How does a protein grip a surface where greasy side chains lie among polar ones and the backbone offers hydrogen bonds of its own? Covering the nonpolar parts releases water, but any polar group buried along the way needs a new partner. That is the problem posed by our target, a fibronectin type-III domain-containing protein from Phaeodactylum tricornutum. The binder is a nanobody, numbered sequentially along its chain. Every structure here is computed, and every verdict on binding is a prediction rather than a measurement.

The target: MSVPKAPTLNFIEASETTIVVEFDPSSDAGVSYILQWKDHSQPWSAASTKTIRASSGKTKAEAEPLEPGTTYCVRLMVRDASGQDGEPSPQLVLDTEQVGCTPKADKACCILL

The starting nanobody: QVQLVESGGGLVQAGDSLRVSCAGSGFTFSRYALGWFRQAPGKEREFVASIISRHYIYYADSVRGRFTISRDNAESMMYLQMNSLKPEDTAVYYCAATSSFLDELTEPSDFDYWGQGTQVTVSS

The predicted pose of the binder on its target:
């Protein structure tokens, strides 16, 4: 009677305002996938969410809109047909890119980690 | 294919500073979380520091406050600034990389790719 375990997320890419992750959907019928993301400094209760339509294979999910140069925690939930949520996937801790710096621009424009 | 090459090791005196570097090639540097490990003779490889994202940076207790990890994705470089060096910091220093961005990466098994290492020797 338990909700299927959420698939692990893999990081694909980020822009200044987006983060793209990928997962392998389960074969379980009637489940929904919920992408959740938050600023690293915020609690999960304040997270943004998006329902993801699974494809017949690896499924991409995009968190947007995001702030540039910001660290986000990103995770996936599975919701079963009865509306019960399972344990979330392990969170990823991902950065968006900085605004508008060229590689040869003044170093003060581009952040170093 | 992922390649990592360390440089900047050498012989220094206790109390000195030294910066070791790791150059990445054959991959998009920003798509990897990075770390430093070290191995002294007769000992197991131990965690030194990792940098996963801007606000997720970890240090071993033995180096916290003395060592600083950083990265420059535009130049495909990672650095370890080592201040107030002690004889017990003597080791081969390895850079490591993984495509996993989990929120704590502190074990050798967390990392998939490794450099050849650079020797750091701290004399008393």
């Amino acid at each position: 009677m338990s909700v299927p375990k959420a698939p692990t997320l893999n990081f694909i890419e980020a822009s200044e305002t987006t983060i793209v992750v990928e997962f392998d959907p389960s074969s379980d019928a009637g489940v929904s996938y919920i992408l959740q993301w938050k600023d690293h400094s915020q609690p999960w209760s304040a997270a943004s969410t998006k329902t993801i339509r699974a494809s017949s294979g690896k499924t991409k999910a995009e968190a947007e809109p995001l702030e540039p140069g910001t660290t986000y925690c990103v995770r996936l939930m599975v919701r079963d047909a009865s509306g019960q949520d399972g344990e979330p996937s392990p969170q990823l801790v991902l950065d968006t890119e900085q605004v508008g710096c060229t590689p040869k621009a003044d170093k003060a424009c581009c952040i170093l980690l | 294919q992922v390649q990592l090459v360390e440089s900047g090791g050498g012989l220094v005196q206790a109390g000195d500073s030294l910066r070791v570097s790791c150059a990445g090639s054959g991959f998009t540097f920003s798509r990897y979380a990075l770390g430093w490990f070290r191995q002294a003779p007769g000992k197991e490889r131990e965690f030194v520091a990792s940098i996963i994202s801007r606000h997720y940076i970890y240090y071993a207790d033995s180096v916290r406050g003395r060592f600083t990890i950083s990265r420059d994705n535009a130049e495909s470089m990672m650095y370890l600034q080592m201040n107030s060096l002690k004889p017990e910091d003597t080791a081969v220093y390895y850079c490591a990389a993984t495509s996993s961005f989990l929120d704590e990466l502190t074990e050798p098994s967390d990392f998939d790719y490794w450099g050849q290492g650079t020797q750091v020797t701290v004399s008393s």

In the starting model, the binder's CDR2 loop lies against the target's His40, Thr71 and the stretch from Val93 to Asp95. CDR3 meets the same strand and the target's Phe11, while CDR1 reaches Ile12 and Glu13. Each trial alters the running best, which at first is this starting design.

Which direction does predicted binding move with Ile51→Met? Downward. The binder's Ile51, in CDR2, rests against the target's Leu113. Methionine keeps that contact and reaches Leu112 too, while the binder's Leu102 picks up the target's Leu92. The added contacts do not explain the decline, though a flexible chain may cost more to hold still than a branched one. Ile51 stays.

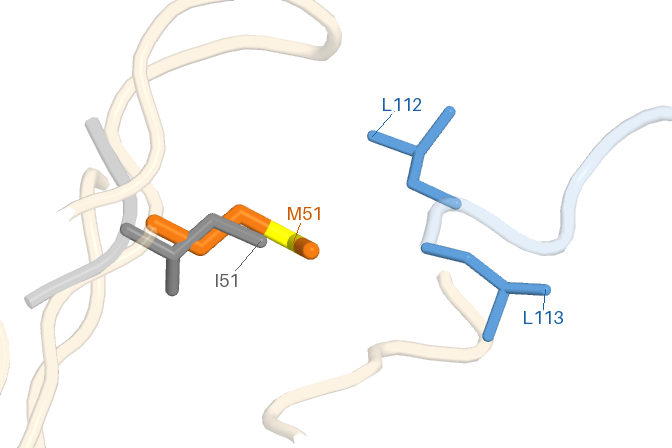
Ile51→Met beside Leu112 and Leu113, with the old side chain gray, the new one orange and the target's residues blue. In every panel, a dashed line is a polar contact in that particular model; the text counts only contacts that most of the models share.

Would Tyr56→Phe + Phe101→Ile make the binder better? Probably not; it looks far worse. The binder's Tyr56, in CDR2, lies against the target's His40, Thr71, Cys73 and Val93. Phe101, in CDR3, covers the target's Phe11 and Leu94 and pairs its backbone with Val93. With both replaced, the complex can no longer be modelled with confidence, so we have no new contacts to read. This trial alone cannot divide the blame, and both substitutions are dropped.

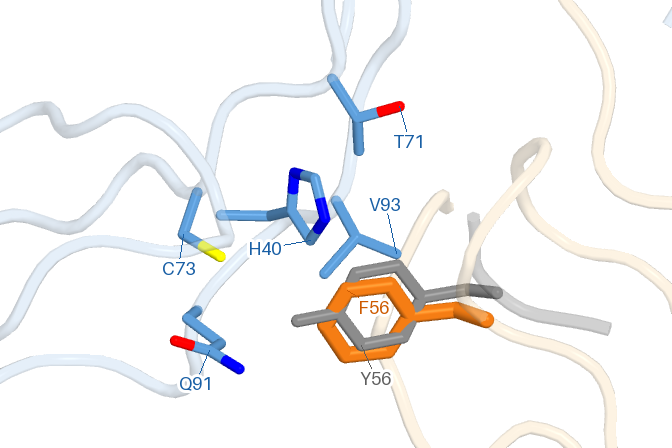
The Tyr56→Phe substitution, with the target's His40, Thr71, Cys73, Gln91 and Val93.

Which direction does the predicted affinity for the target move with His55→Glu? Upward. The binder's His55, in CDR2, touches the target's His40 and Thr71 and hydrogen-bonds to Thr71. Glutamate touches the same residues, but the bond to Thr71 now comes from the binder's backbone. Perhaps removing the ring lets the main chain settle against the target. Glu55 joins the running best.

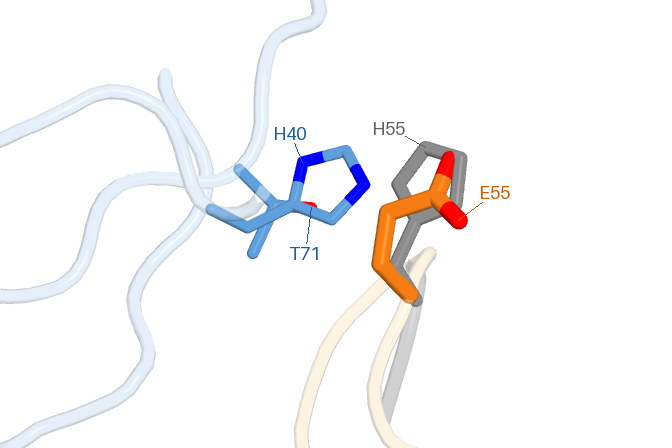
His55→Glu next to the target's His40 and Thr71.

Tighter or looser binding after Asp103→Pro? Tighter, by prediction. The binder's Asp103, in CDR3, hydrogen-bonds to the target's Gln91 and touches Val93. Proline gives up the bond and nestles against both. Elsewhere, the binder's framework Arg71 gains a backbone pairing with the target's Leu113, and its Leu102 slips off Pro90. Proline plausibly helps by stiffening the loop and taking a charge away from a nonpolar valine. It is carried forward.

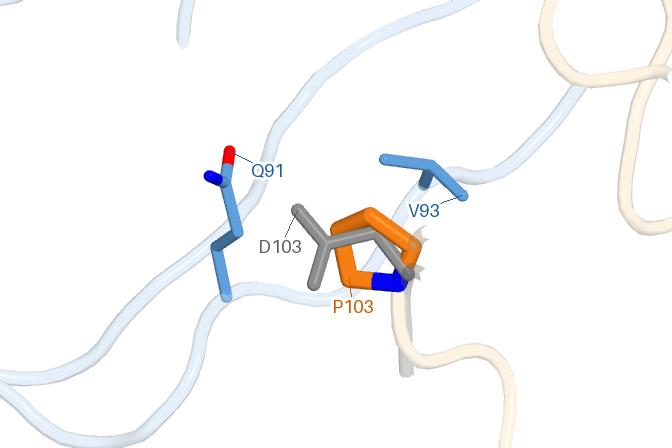
Asp103→Pro alongside the target's Gln91 and Val93.

Claim: the Phe101→Tyr variant is a better binder than the running best. Agree or disagree? Disagree; it is predicted to bind far worse. Tyrosine keeps this CDR3 residue's contacts with the target's Phe11, Leu92 and Leu94, and its backbone bond with Val93. The binder's Ser53, however, loses hold of Val93 and Leu94. The only chemical addition is a hydroxyl, which probably finds no partner among such greasy neighbors and may crowd them. Phe101 stays.

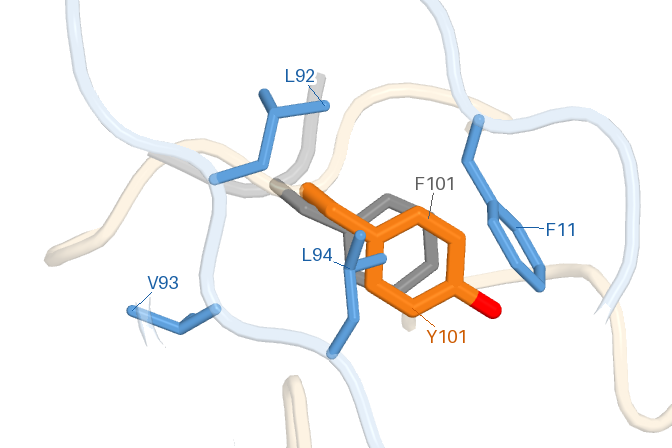
Phe101→Tyr among the target's Phe11, Leu92, Val93 and Leu94.

True or false: with Tyr56→Ser, the binder no longer binds the target as well as the running best. True, and the predicted loss is large. The CDR2 tyrosine spans the target's His40, Thr71 and Val93, whereas serine reaches only Val93. The binder's Ile52 also leaves Val93, and its Ser53 trades a hydrogen bond there for simple contact. Leu102 of the binder returns to the target's Pro90, evidently too little to compensate. The ring seems both to cover the target and to brace its own loop, so we keep it.

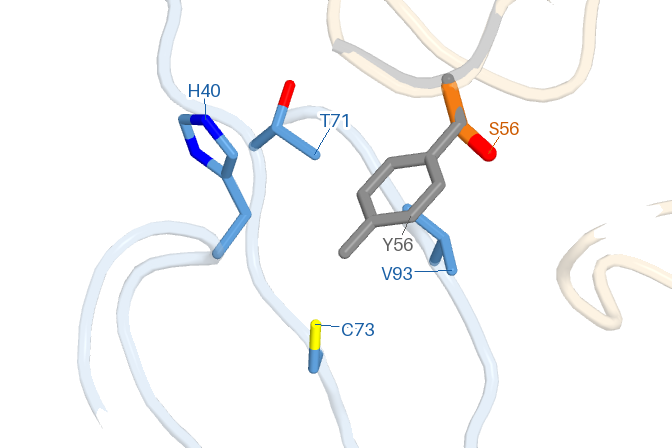
Tyr56→Ser facing the target's His40, Thr71, Cys73 and Val93.

Which direction does computed binding move with Tyr56→Phe alone? Nowhere; it stays about flat. Phenylalanine covers the target's His40, Thr71 and Val93 as tyrosine does, although the binder's Ser53 drifts off Leu94. The ring appears to matter and the hydroxyl very little. This casts suspicion on Phe101→Ile in the earlier pair, though that substitution is never tested alone and the background has since changed. Tyr56 remains.

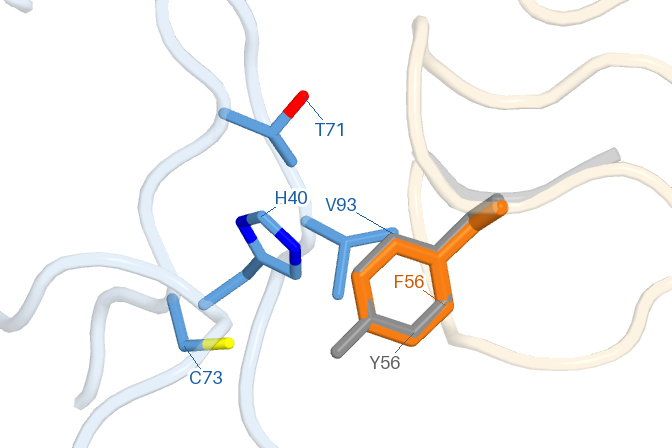
Tyr56→Phe against the target's His40, Thr71, Cys73 and Val93.

Would Glu55→Leu make the binder better? Probably not; it looks worse. Leucine preserves this CDR2 position's contacts with the target's His40 and Thr71, including the backbone bond, while the binder's Ser53 loses its hydrogen bond to the backbone of Val93. A bulky, greasy branch may sit poorly beside these polar target residues. We keep Glu55.

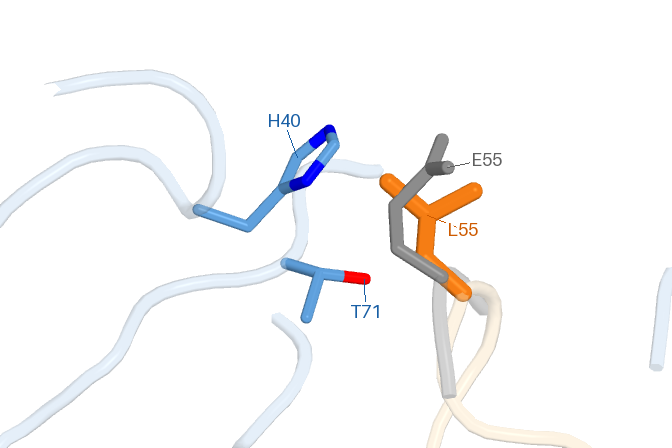
Glu55→Leu near the target's His40 and Thr71.

Which direction does the expected affinity move with Leu102→Phe? Nowhere; it stays roughly put. The binder's Leu102, in CDR3, only grazes the target from Pro90 to Val93. Phenylalanine makes firmer contact with Pro90 and Leu92 and reaches Thr8. That this earns nothing suggests a peripheral position, where extra coverage counts for little. Leu102 is retained.

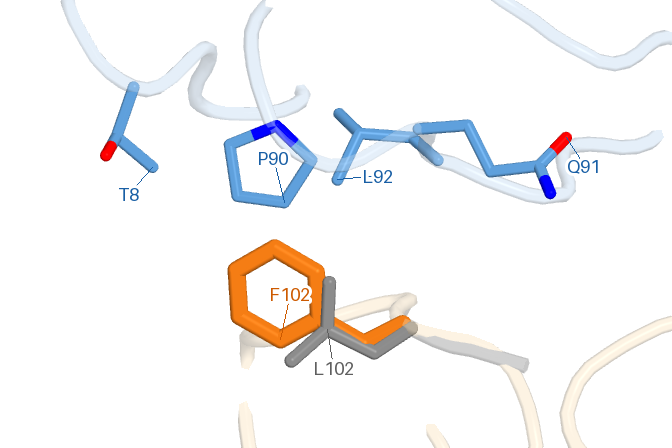
Leu102→Phe by the target's Thr8, Pro90, Gln91 and Leu92.

Tighter or looser binding after Glu55→Ala? Neither, really, in the model. Alanine still touches the target's His40 and Thr71, and the backbone bond to Thr71 survives. So the glutamate's charge seems dispensable. Since histidine and leucine both do worse, this CDR2 position may simply disfavor bulk close to the main chain. Glu55 stays.

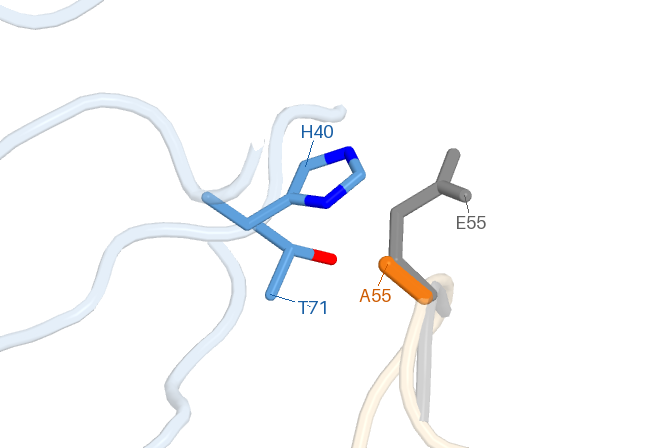
Glu55→Ala with the target's His40 and Thr71.

Claim: the Arg54→His + Pro103→Ala variant is a better binder than the running best. Agree or disagree? Disagree; its predicted binding is worse. The binder's Arg54, in CDR2, hydrogen-bonds to the backbone of the target's Gly69 and lies against Gly69 and Leu113. Histidine leaves these for Thr70, Thr71 and Asp95, bonding to the latter two and keeping the backbone bond to Asp95. In CDR3, alanine scarcely reaches the target's Gln91 and Val93. The binder's Ser53 and Glu55 also lose hydrogen bonds, while its Leu102 regains the target's Pro90. Either substitution could be responsible, and neither is kept.

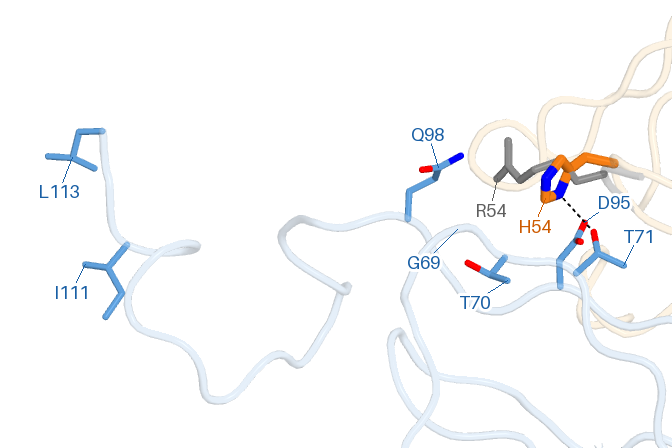
The Arg54→His substitution, with the target's Gly69, Thr70, Thr71, Asp95, Gln98, Ile111 and Leu113.

True or false: with Arg31→Tyr, the binder no longer binds the target as well as the running best. False; it is predicted to bind about as well. The binder's Arg31, in CDR1, hydrogen-bonds to the backbone of the target's Ile12. Tyrosine instead leans on Phe11 and Glu13, apparently an even exchange. The binder's Ser53 also lets go of Val93 and Leu94 without evident cost, so we should be wary of blaming it for earlier declines. Arg31 remains.

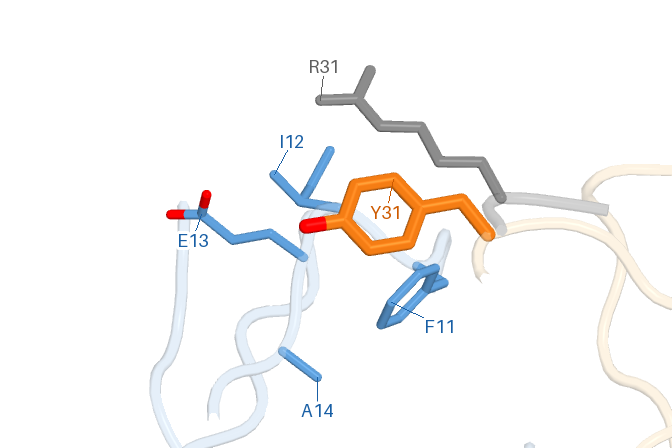
Arg31→Tyr beside the target's Phe11, Ile12, Glu13 and Ala14.

Which direction does modelled binding move with Ser99→Pro + Ser100→Arg? Upward. Neither CDR3 position touches the target steadily, before or after, and the binder's Ser53 even loses its bond to the target's Val93. Contacts therefore offer no explanation. Proline might shape the loop that presents Phe101, or arginine might feel acidic target residues from a distance, but we cannot credit either separately. Both enter the running best.

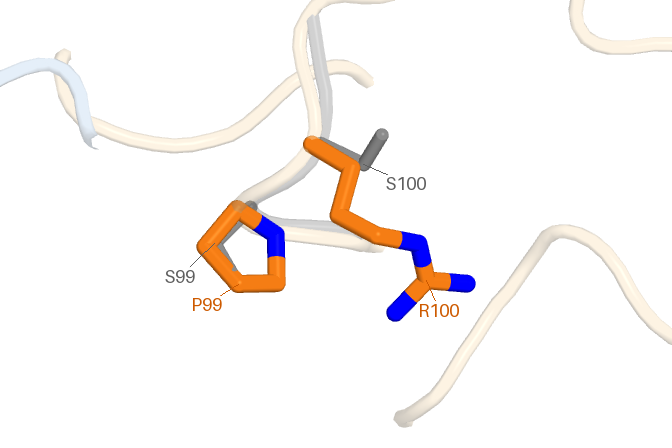
Ser99→Pro + Ser100→Arg, with no target residue near enough to be drawn.

Would Tyr56→Phe make the binder better on this new background? Probably not; it looks unchanged. The CDR2 ring again covers the target's His40, Thr71 and Val93, with or without its hydroxyl. The binder's Arg54 gains a salt bridge to the target's Asp95, with no apparent net benefit. Tyr56 is kept.

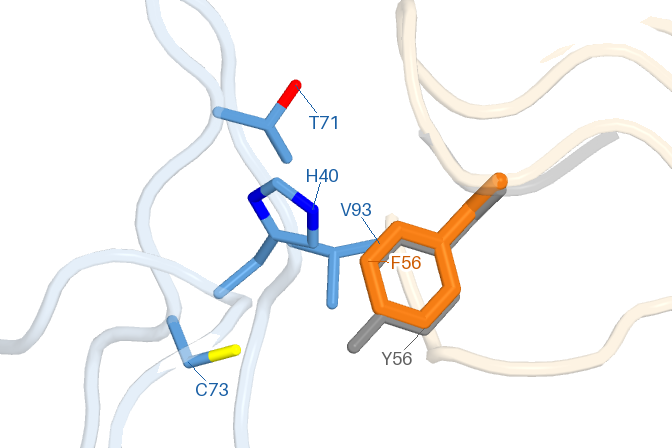
Tyr56→Phe set against the target's His40, Thr71, Cys73 and Val93.

Which direction does the computed affinity move with Pro103→Thr? Downward. Threonine keeps this CDR3 position on the target's Val93 but loses Gln91. It also frees a backbone angle that proline fixes, so both fit and rigidity may suffer. Pro103 stays.

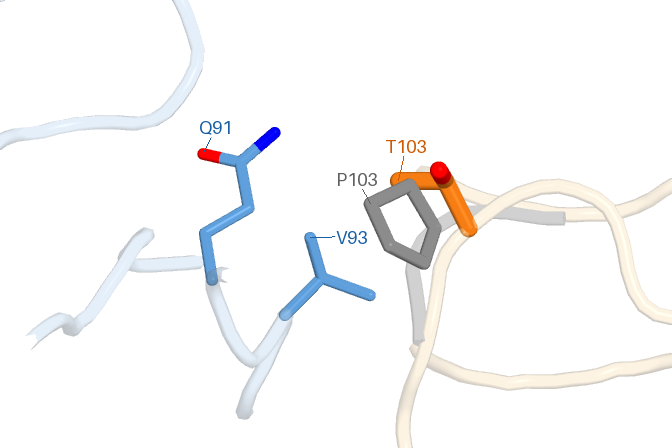
Pro103→Thr next to the target's Gln91 and Val93.

Tighter or looser binding after Pro103→Ile? Looser, the prediction says. Isoleucine touches the target's Gln91 and Val93 just as proline does, and the binder's Arg54 gains the salt bridge to Asp95. Nonpolar contact alone, then, seems insufficient at this CDR3 position, which points to proline's compact shape or its restraint of the backbone. Pro103 is retained.

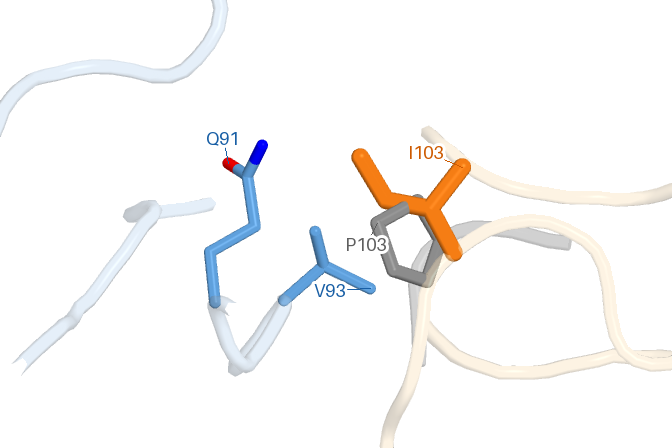
Pro103→Ile alongside the target's Gln91 and Val93.

The best design overall carries His55→Glu + Ser99→Pro + Ser100→Arg + Asp103→Pro. Its interface is modelled with confidence, and it is predicted to bind far better than the starting nanobody.

Its sequence: QVQLVESGGGLVQAGDSLRVSCAGSGFTFSRYALGWFRQAPGKEREFVASIISREYIYYADSVRGRFTISRDNAESMMYLQMNSLKPEDTAVYYCAATPRFLPELTEPSDFDYWGQGTQVTVSS

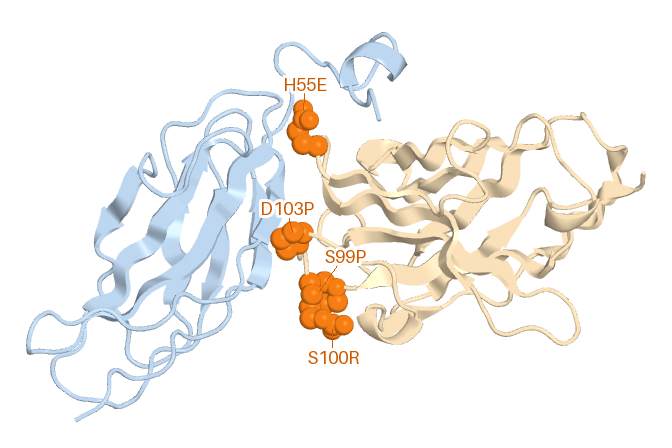
The final complex, with the target pale blue, the binder pale orange and the side chains that differ from the start as orange spheres.

So what does this target want? The predictions favor a binder gathered around the target's Val93 strand. On the binder, that means phenylalanine at 101 against Phe11 and Leu94, an aromatic ring at 56 across His40, Thr71 and Val93, and proline at 103 against Gln91 and Val93. Glutamate or alanine suits position 55, whose backbone bonds to the target's Thr71, and isoleucine suits 51, beside Leu113. The binder's Arg54 is worth keeping, though never tested alone, and Pro99 and Arg100 are favored as a pair. Positions 31 and 102 tolerate the aromatic replacements tried, without gain. The predictions argue against a hydroxyl on the ring at 101, shrinking 56 to serine, histidine or leucine at 55, methionine at 51, and giving up the proline at 103.